# Side-chain edits in a nanobody modelled against a parabasalid Sm protein

The target was an Sm protein from Parabasalia, or possibly one domain of it. The site consisted mainly of β-strands carrying hydrophobic side chains, bordered by polar and charged residues. The binder was a 126-residue nanobody.

Target sequence: MSEKPMPQDYIRLSMEKRVKVKVQEGQELEGVLHAYDEHYNIILGDVLESIMGLDKNGKFIPVRQNQIDMLFVRGDRIVSIATI

Starting nanobody: QVQLQESGGGLVQAGGSLRLSCAASGSISSSNVMGWYRQAPGKEREFVAGIATGIYIKYADSVKGRFTISRDNAKNTVYLQMNSLKPEDTAVYYCAVNTGSMVSFKDINEAEYNYWGQGTQVTVSS

All structures, and all judgements of whether binding rose, fell or held, were computed rather than measured. Residues are numbered sequentially along each chain, not by an antibody scheme. Each variant was made from, and compared with, the current lead, initially the starting nanobody.

## 1. Positions 101, 103 and 104

With three CDR3 edits, S to E at position 101, V to I at 103 and S to G at 104, the predicted interface was worse than the current lead's. Binder S101 and V103 had formed backbone hydrogen bonds with target R74 and F72, respectively, while binder S104 only grazed the target. The variant could not be placed reliably, leaving the cause unresolved.

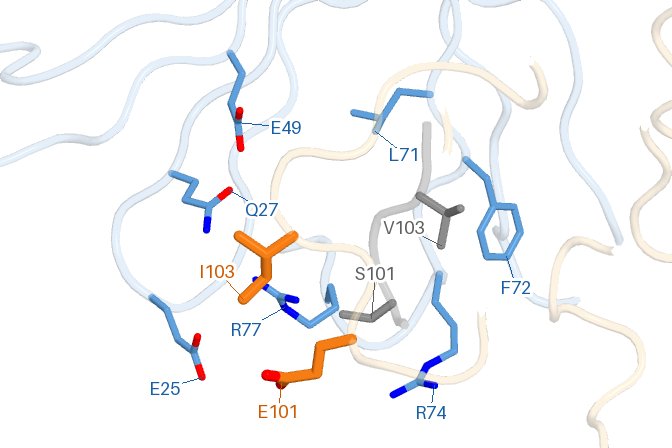
S to E at 101 and V to I at 103, overlaid on the earlier pose near target F72, R74 and R77, with old side chains gray, new ones orange and target residues blue. Each close-up shows one of several predicted models, with close polar atoms joined by dashes; the description keeps to bonds found in a majority of the models.

## 2. Positions 31 and 99

Introducing S to N at position 31 (CDR1) and T to L at 99 (CDR3) decreased predicted affinity. Binder S31 had only brushed target N41 and F72, and binder T99 target R74. These faint contacts did not explain the loss, and no dependable pose emerged.

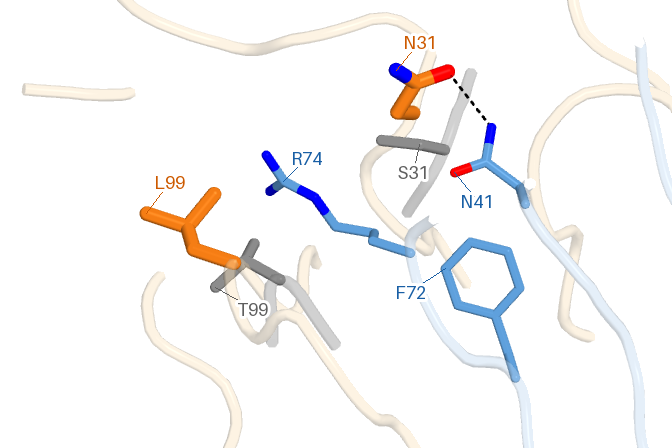
S to N at 31 and T to L at 99, with target N41, F72 and R74.

## 3. Positions 54 and 102

G to S at position 54 (CDR2) and M to L at 102 (CDR3) seemed to diminish modelled affinity. Binder G54 had no stable contact, whereas M102 lay against target L29 and V73. Branched leucine may fit there less well than flexible methionine, although the variant's placement was uncertain.

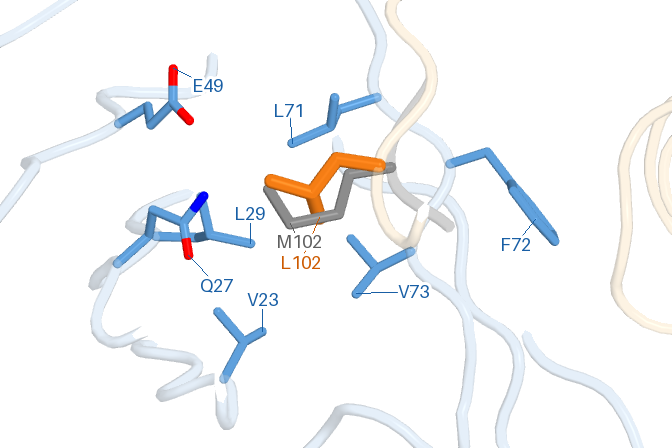
M to L at 102, with target Q27, L29, L71 and V73.

## 4. Positions 53, 58 and 105

For T to I at position 53, K to Y at 58 and F to Y at 105, the computed interface was poorer than the current lead's. The original residues had covered a hydrophobic patch formed by target I43, M70 and F72. Added bulk or a buried hydroxyl might have disturbed this packing, but no trustworthy pose was available to show it.

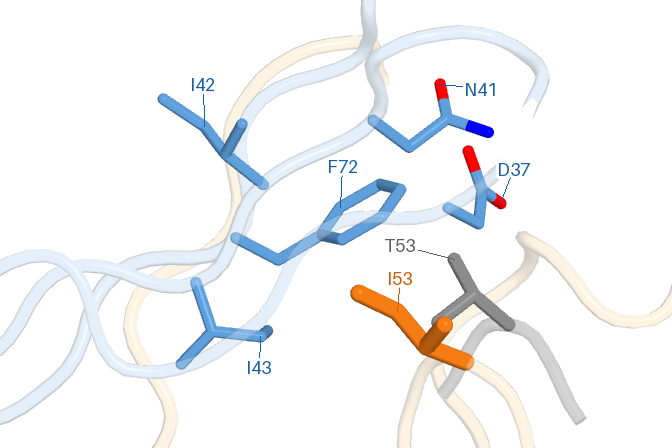
T to I at 53, with target D37, N41, I43 and F72.

## 5. Positions 105 and 113

Introducing F to L at position 105 and Y to F at 113, both in CDR3, greatly increased predicted affinity, and this variant became the current lead. Like phenylalanine, binder L105 rested on target I43, M70 and F72 and bonded to the M70 backbone. Position 113 made no lasting contact in either form.

Elsewhere, binder S31 and T53 gained hydrogen bonds to target N41 and D37, respectively, and binder A52 met target F72, while binder Y56, K58 and S101 lost some packing. The smaller leucine may have let the loops settle differently, but the two edits were not separated.

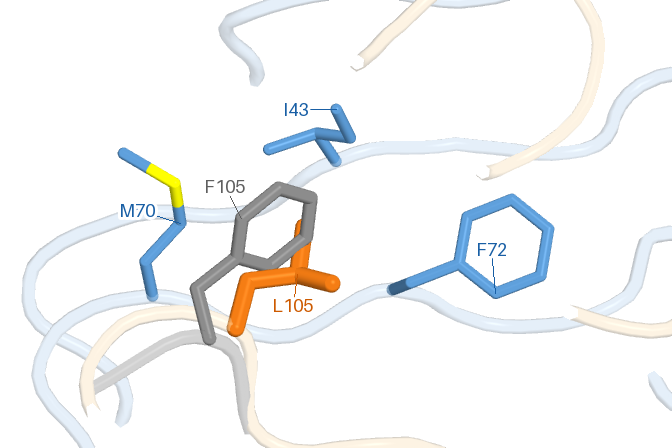
F to L at 105, with target I43, M70 and F72.

## 6. Positions 29, 32 and 55

S to R at position 29, N to W at 32 and I to T at 55 appeared to weaken predicted binding sharply. The two CDR1 residues lost only marginal contact with target R74. Binder I55, however, had been nestled among target Y36, D37, N41, I42, I43 and F72, and threonine held none of these contacts. Losing this hydrophobic anchor was a plausible cause, although the hydrogen bond from binder S31 to target N41 also disappeared.

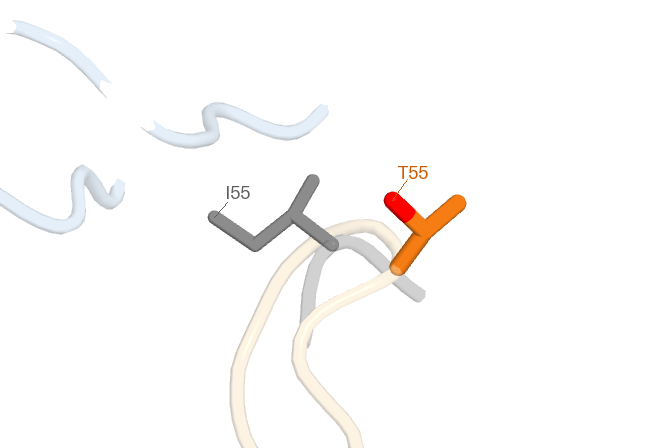
I to T at 55, with the previous binder overlaid on the new pose.

## 7. Positions 100 and 106

With G to W at position 100 and K to W at 106, the modelled interface was far inferior to the current lead's. Binder G100 had skimmed target R74, and binder K106 had formed a salt bridge with target D69. The new pose was unresolved, but tryptophan cannot supply that charge and may have crowded the loop.

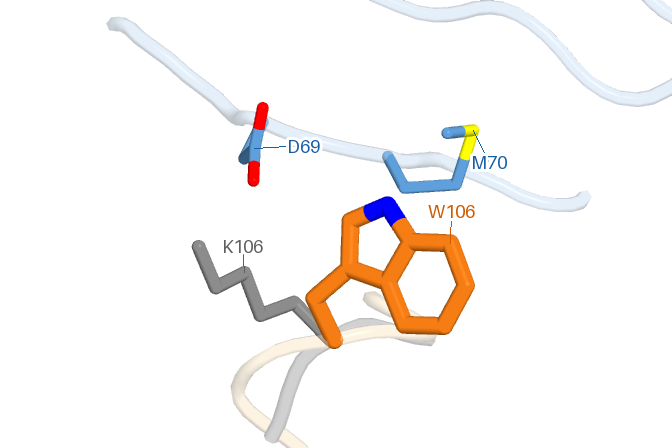
K to W at 106, with target D69 and M70.

## 8. Positions 32, 56 and 103

Introducing N to Q at position 32, Y to W at 56 and V to W at 103 lowered predicted affinity substantially. Binder N32 had been peripheral, Y56 had leaned on target I43 and M70, and binder V103 had paired with the backbone of target F72. All three side chains grew, so crowding was possible, though no credible pose confirmed it.

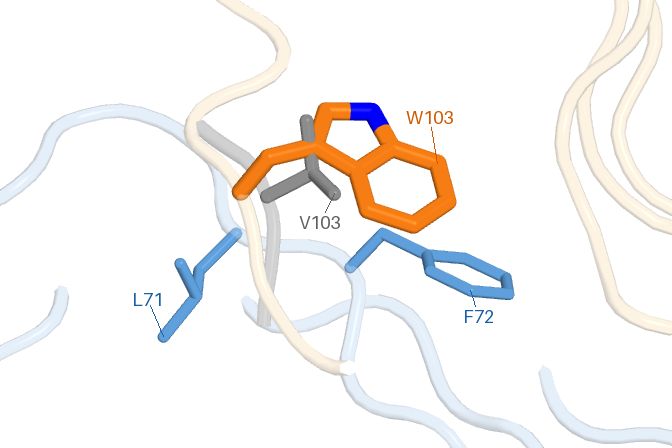
V to W at 103, with target L71 and F72.

## 9. Positions 100 and 104

G to R at position 100 and S to W at 104 seemed to reduce computed affinity severely. Both original residues had made only glancing contacts, the first with target R74 and the second with target I68, M70 and L71. Arginine near R74 could have been repelled, but the variant's position could not be established.

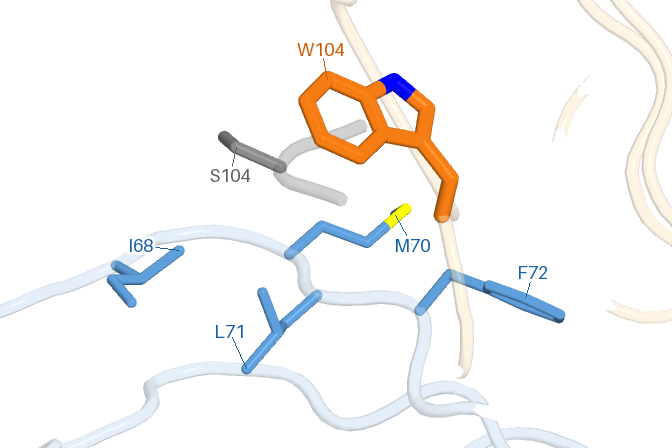
S to W at 104, overlaid on the earlier pose near target I68, M70 and L71.

## 10. Position 101

The predicted interface for S to A at position 101 was better than the current lead's, and the edit was carried forward. Alanine gave up serine's hydrogen bond to target E25 but kept the backbone bond to target R74 and the packing against R77. As the only edit, it accounted for the gain. The hydroxyl's bond may not have repaid the cost of removing it from water.

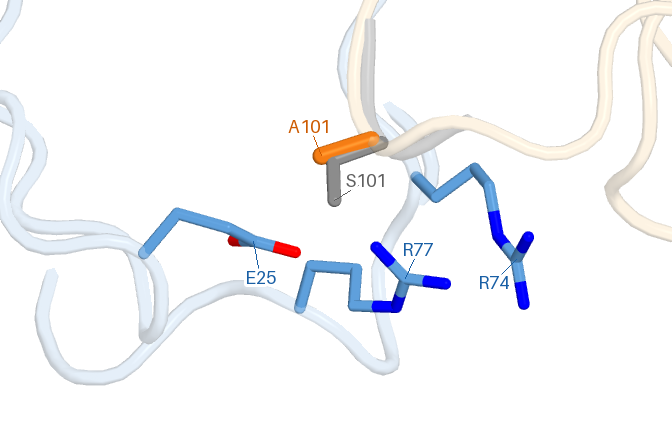
S to A at 101, with target E25, R74 and R77.

## 11. Positions 31, 56 and 100

Introducing S to N at position 31, Y to F at 56 and G to S at 100 decreased expected affinity. Binder N31 kept the hydrogen bond to target N41 and added packing there. However, binder F56 retained target I43 without M70, and binder S100 lacked the backbone bond that glycine now made to target R74. Either loss could have contributed.

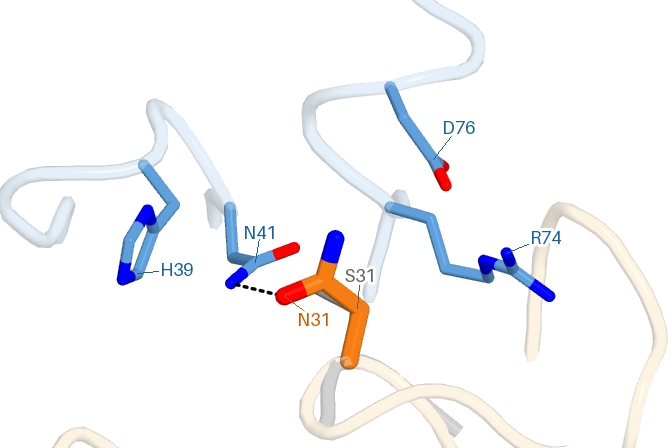
S to N at 31, with target N41, R74 and D76.

## 12. Positions 32 and 99

N to D at position 32 and T to L at 99 appeared to diminish predicted affinity greatly. Binder D32 gained a salt bridge to target R74. Yet binder L99 lost threonine's backbone hydrogen bonds to target R74 and R77, and binder G100 lost its bond to R74. The new charge pair apparently could not compensate.

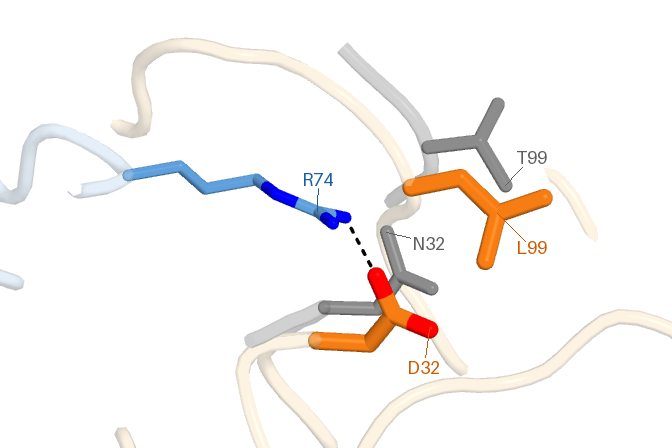
T to L at 99 and N to D at 32, with target R74.

## 13. Positions 99, 102 and 110

For T to L at position 99, M to L at 102 and E to A at 110, the computed interface fell far below the current lead's. The backbone bonds from binder positions 99 and 100 vanished again, suggesting that leucine at 99 displaced the loop. Binder L102 kept target Q27 and V73 but no longer reached L29 or L71. Binder K106 also lost its salt bridge, while position 110 remained out of steady contact.

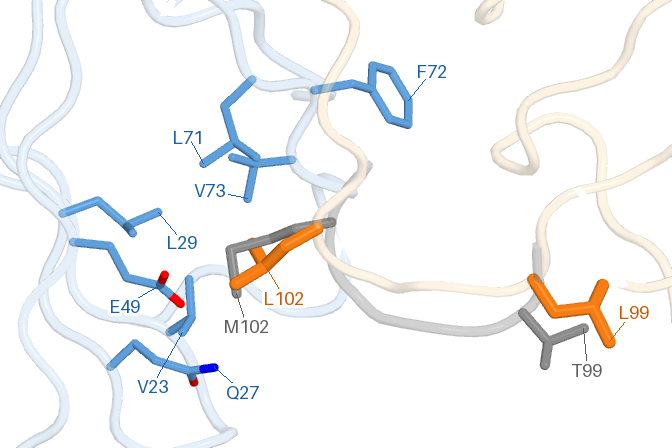
M to L at 102 and T to L at 99, with target Q27, L29, L71 and V73.

## 14. Positions 31, 53 and 104

Introducing S to N at position 31, T to G at 53 and S to R at 104 increased predicted affinity, and all three edits entered the current lead. Binder N31 hydrogen-bonded to target D76 as well as N41, and binder R104 lay against target I68. Glycine at 53 surrendered threonine's packing and its bond to target D37, but binder G54 bonded to D37 through its backbone, perhaps helped by added flexibility. Binder G100 lost its bond to target R74.

No edit could be credited alone, and asparagine at 31 had also appeared in two variants predicted to be weaker.

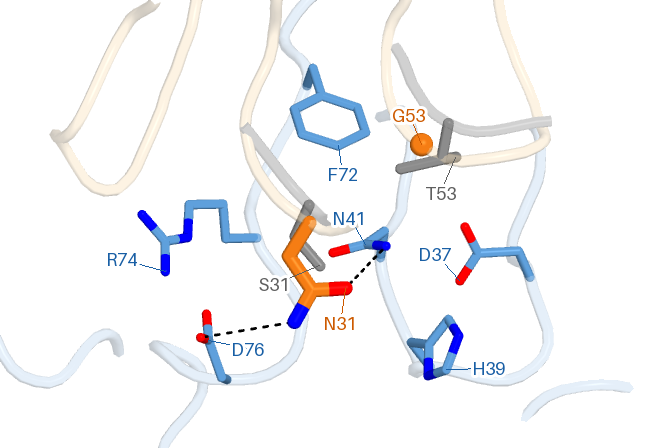
S to N at 31 and T to G at 53, with target D37, N41 and D76.

## 15. Positions 100, 101 and 104

G to Q at position 100, A to W at 101 and R to T at 104 seemed to weaken modelled binding drastically. Binder G100 and A101 had sat beside target R74 and R77, and binder R104 against target I68. Larger residues beside the arginines may have obstructed backbone pairing, although no reliable pose was found.

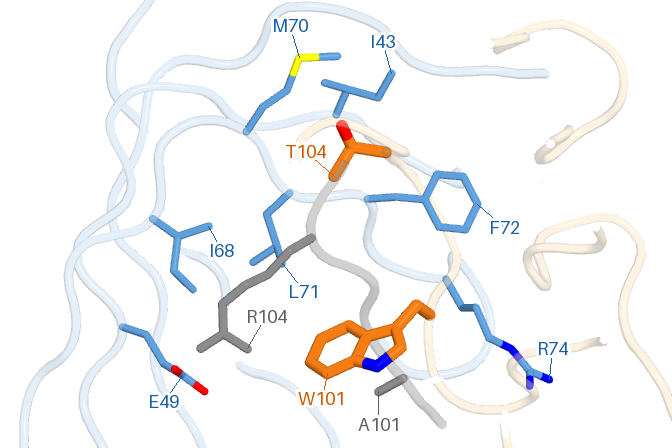
A to W at 101 and R to T at 104, overlaid on the earlier pose near target I68, F72 and R74.

## 16. Positions 54, 99 and 105

With G to V at position 54, T to V at 99 and L to A at 105, the predicted interface was much worse than the current lead's. Binder V54 touched target D37 without hydrogen-bonding to it, whereas binder V99 preserved threonine's backbone bonds. Binder A105 still held target M70 but fell short of I43 and F72, probably leaving the patch underfilled. Binder N31 also lost its bond to target D76, and binder Y56 its packing with target M70.

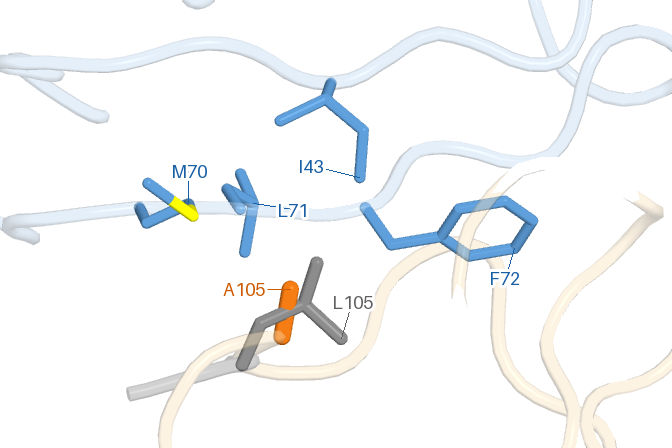
L to A at 105, with target I43, M70 and F72.

## What the predictions favored

Variant 14 was the best overall, with a confidently modelled interface and far better predicted binding than the start. It carried N31, G53, A101, R104, L105 and F113.

Final nanobody: QVQLQESGGGLVQAGGSLRLSCAASGSISSNNVMGWYRQAPGKEREFVAGIAGGIYIKYADSVKGRFTISRDNAKNTVYLQMNSLKPEDTAVYYCAVNTGAMVRLKDINEAEFNYWGQGTQVTVSS

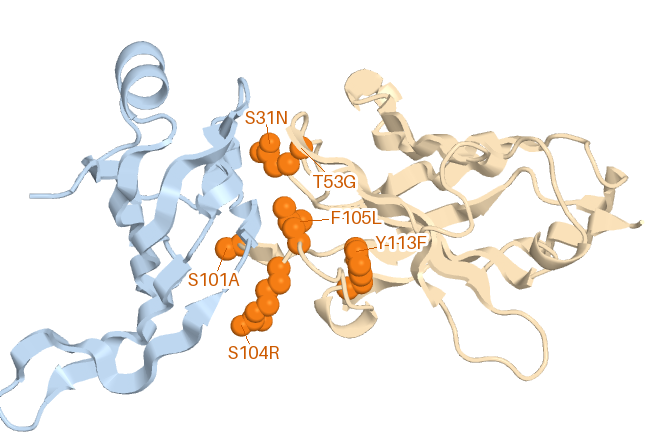
The final complex, with the target pale blue, the binder pale orange and side chains differing from the start as orange spheres.

The predictions favored backbone pairing of binder positions 101, 103 and 105 with target R74, F72 and M70, supported by hydrophobic packing. Binder I55, Y56 and L105 covered the patch around target I43, and flexible binder M102 reached target L29, L71 and V73. At the polar rim, the preferred design used binder N31 against target N41 and D76, G54 against target D37, T99 against target R74 and R77, and positively charged K106 against target D69.

Only the preference for alanine over serine at binder position 101 was isolated. More tentatively, the predictions argued against leucine at 99 or 102, shorter side chains at 55 or in place of L105, replacing glycine at 54 or 100, and introducing tryptophan along the contacting part of CDR3.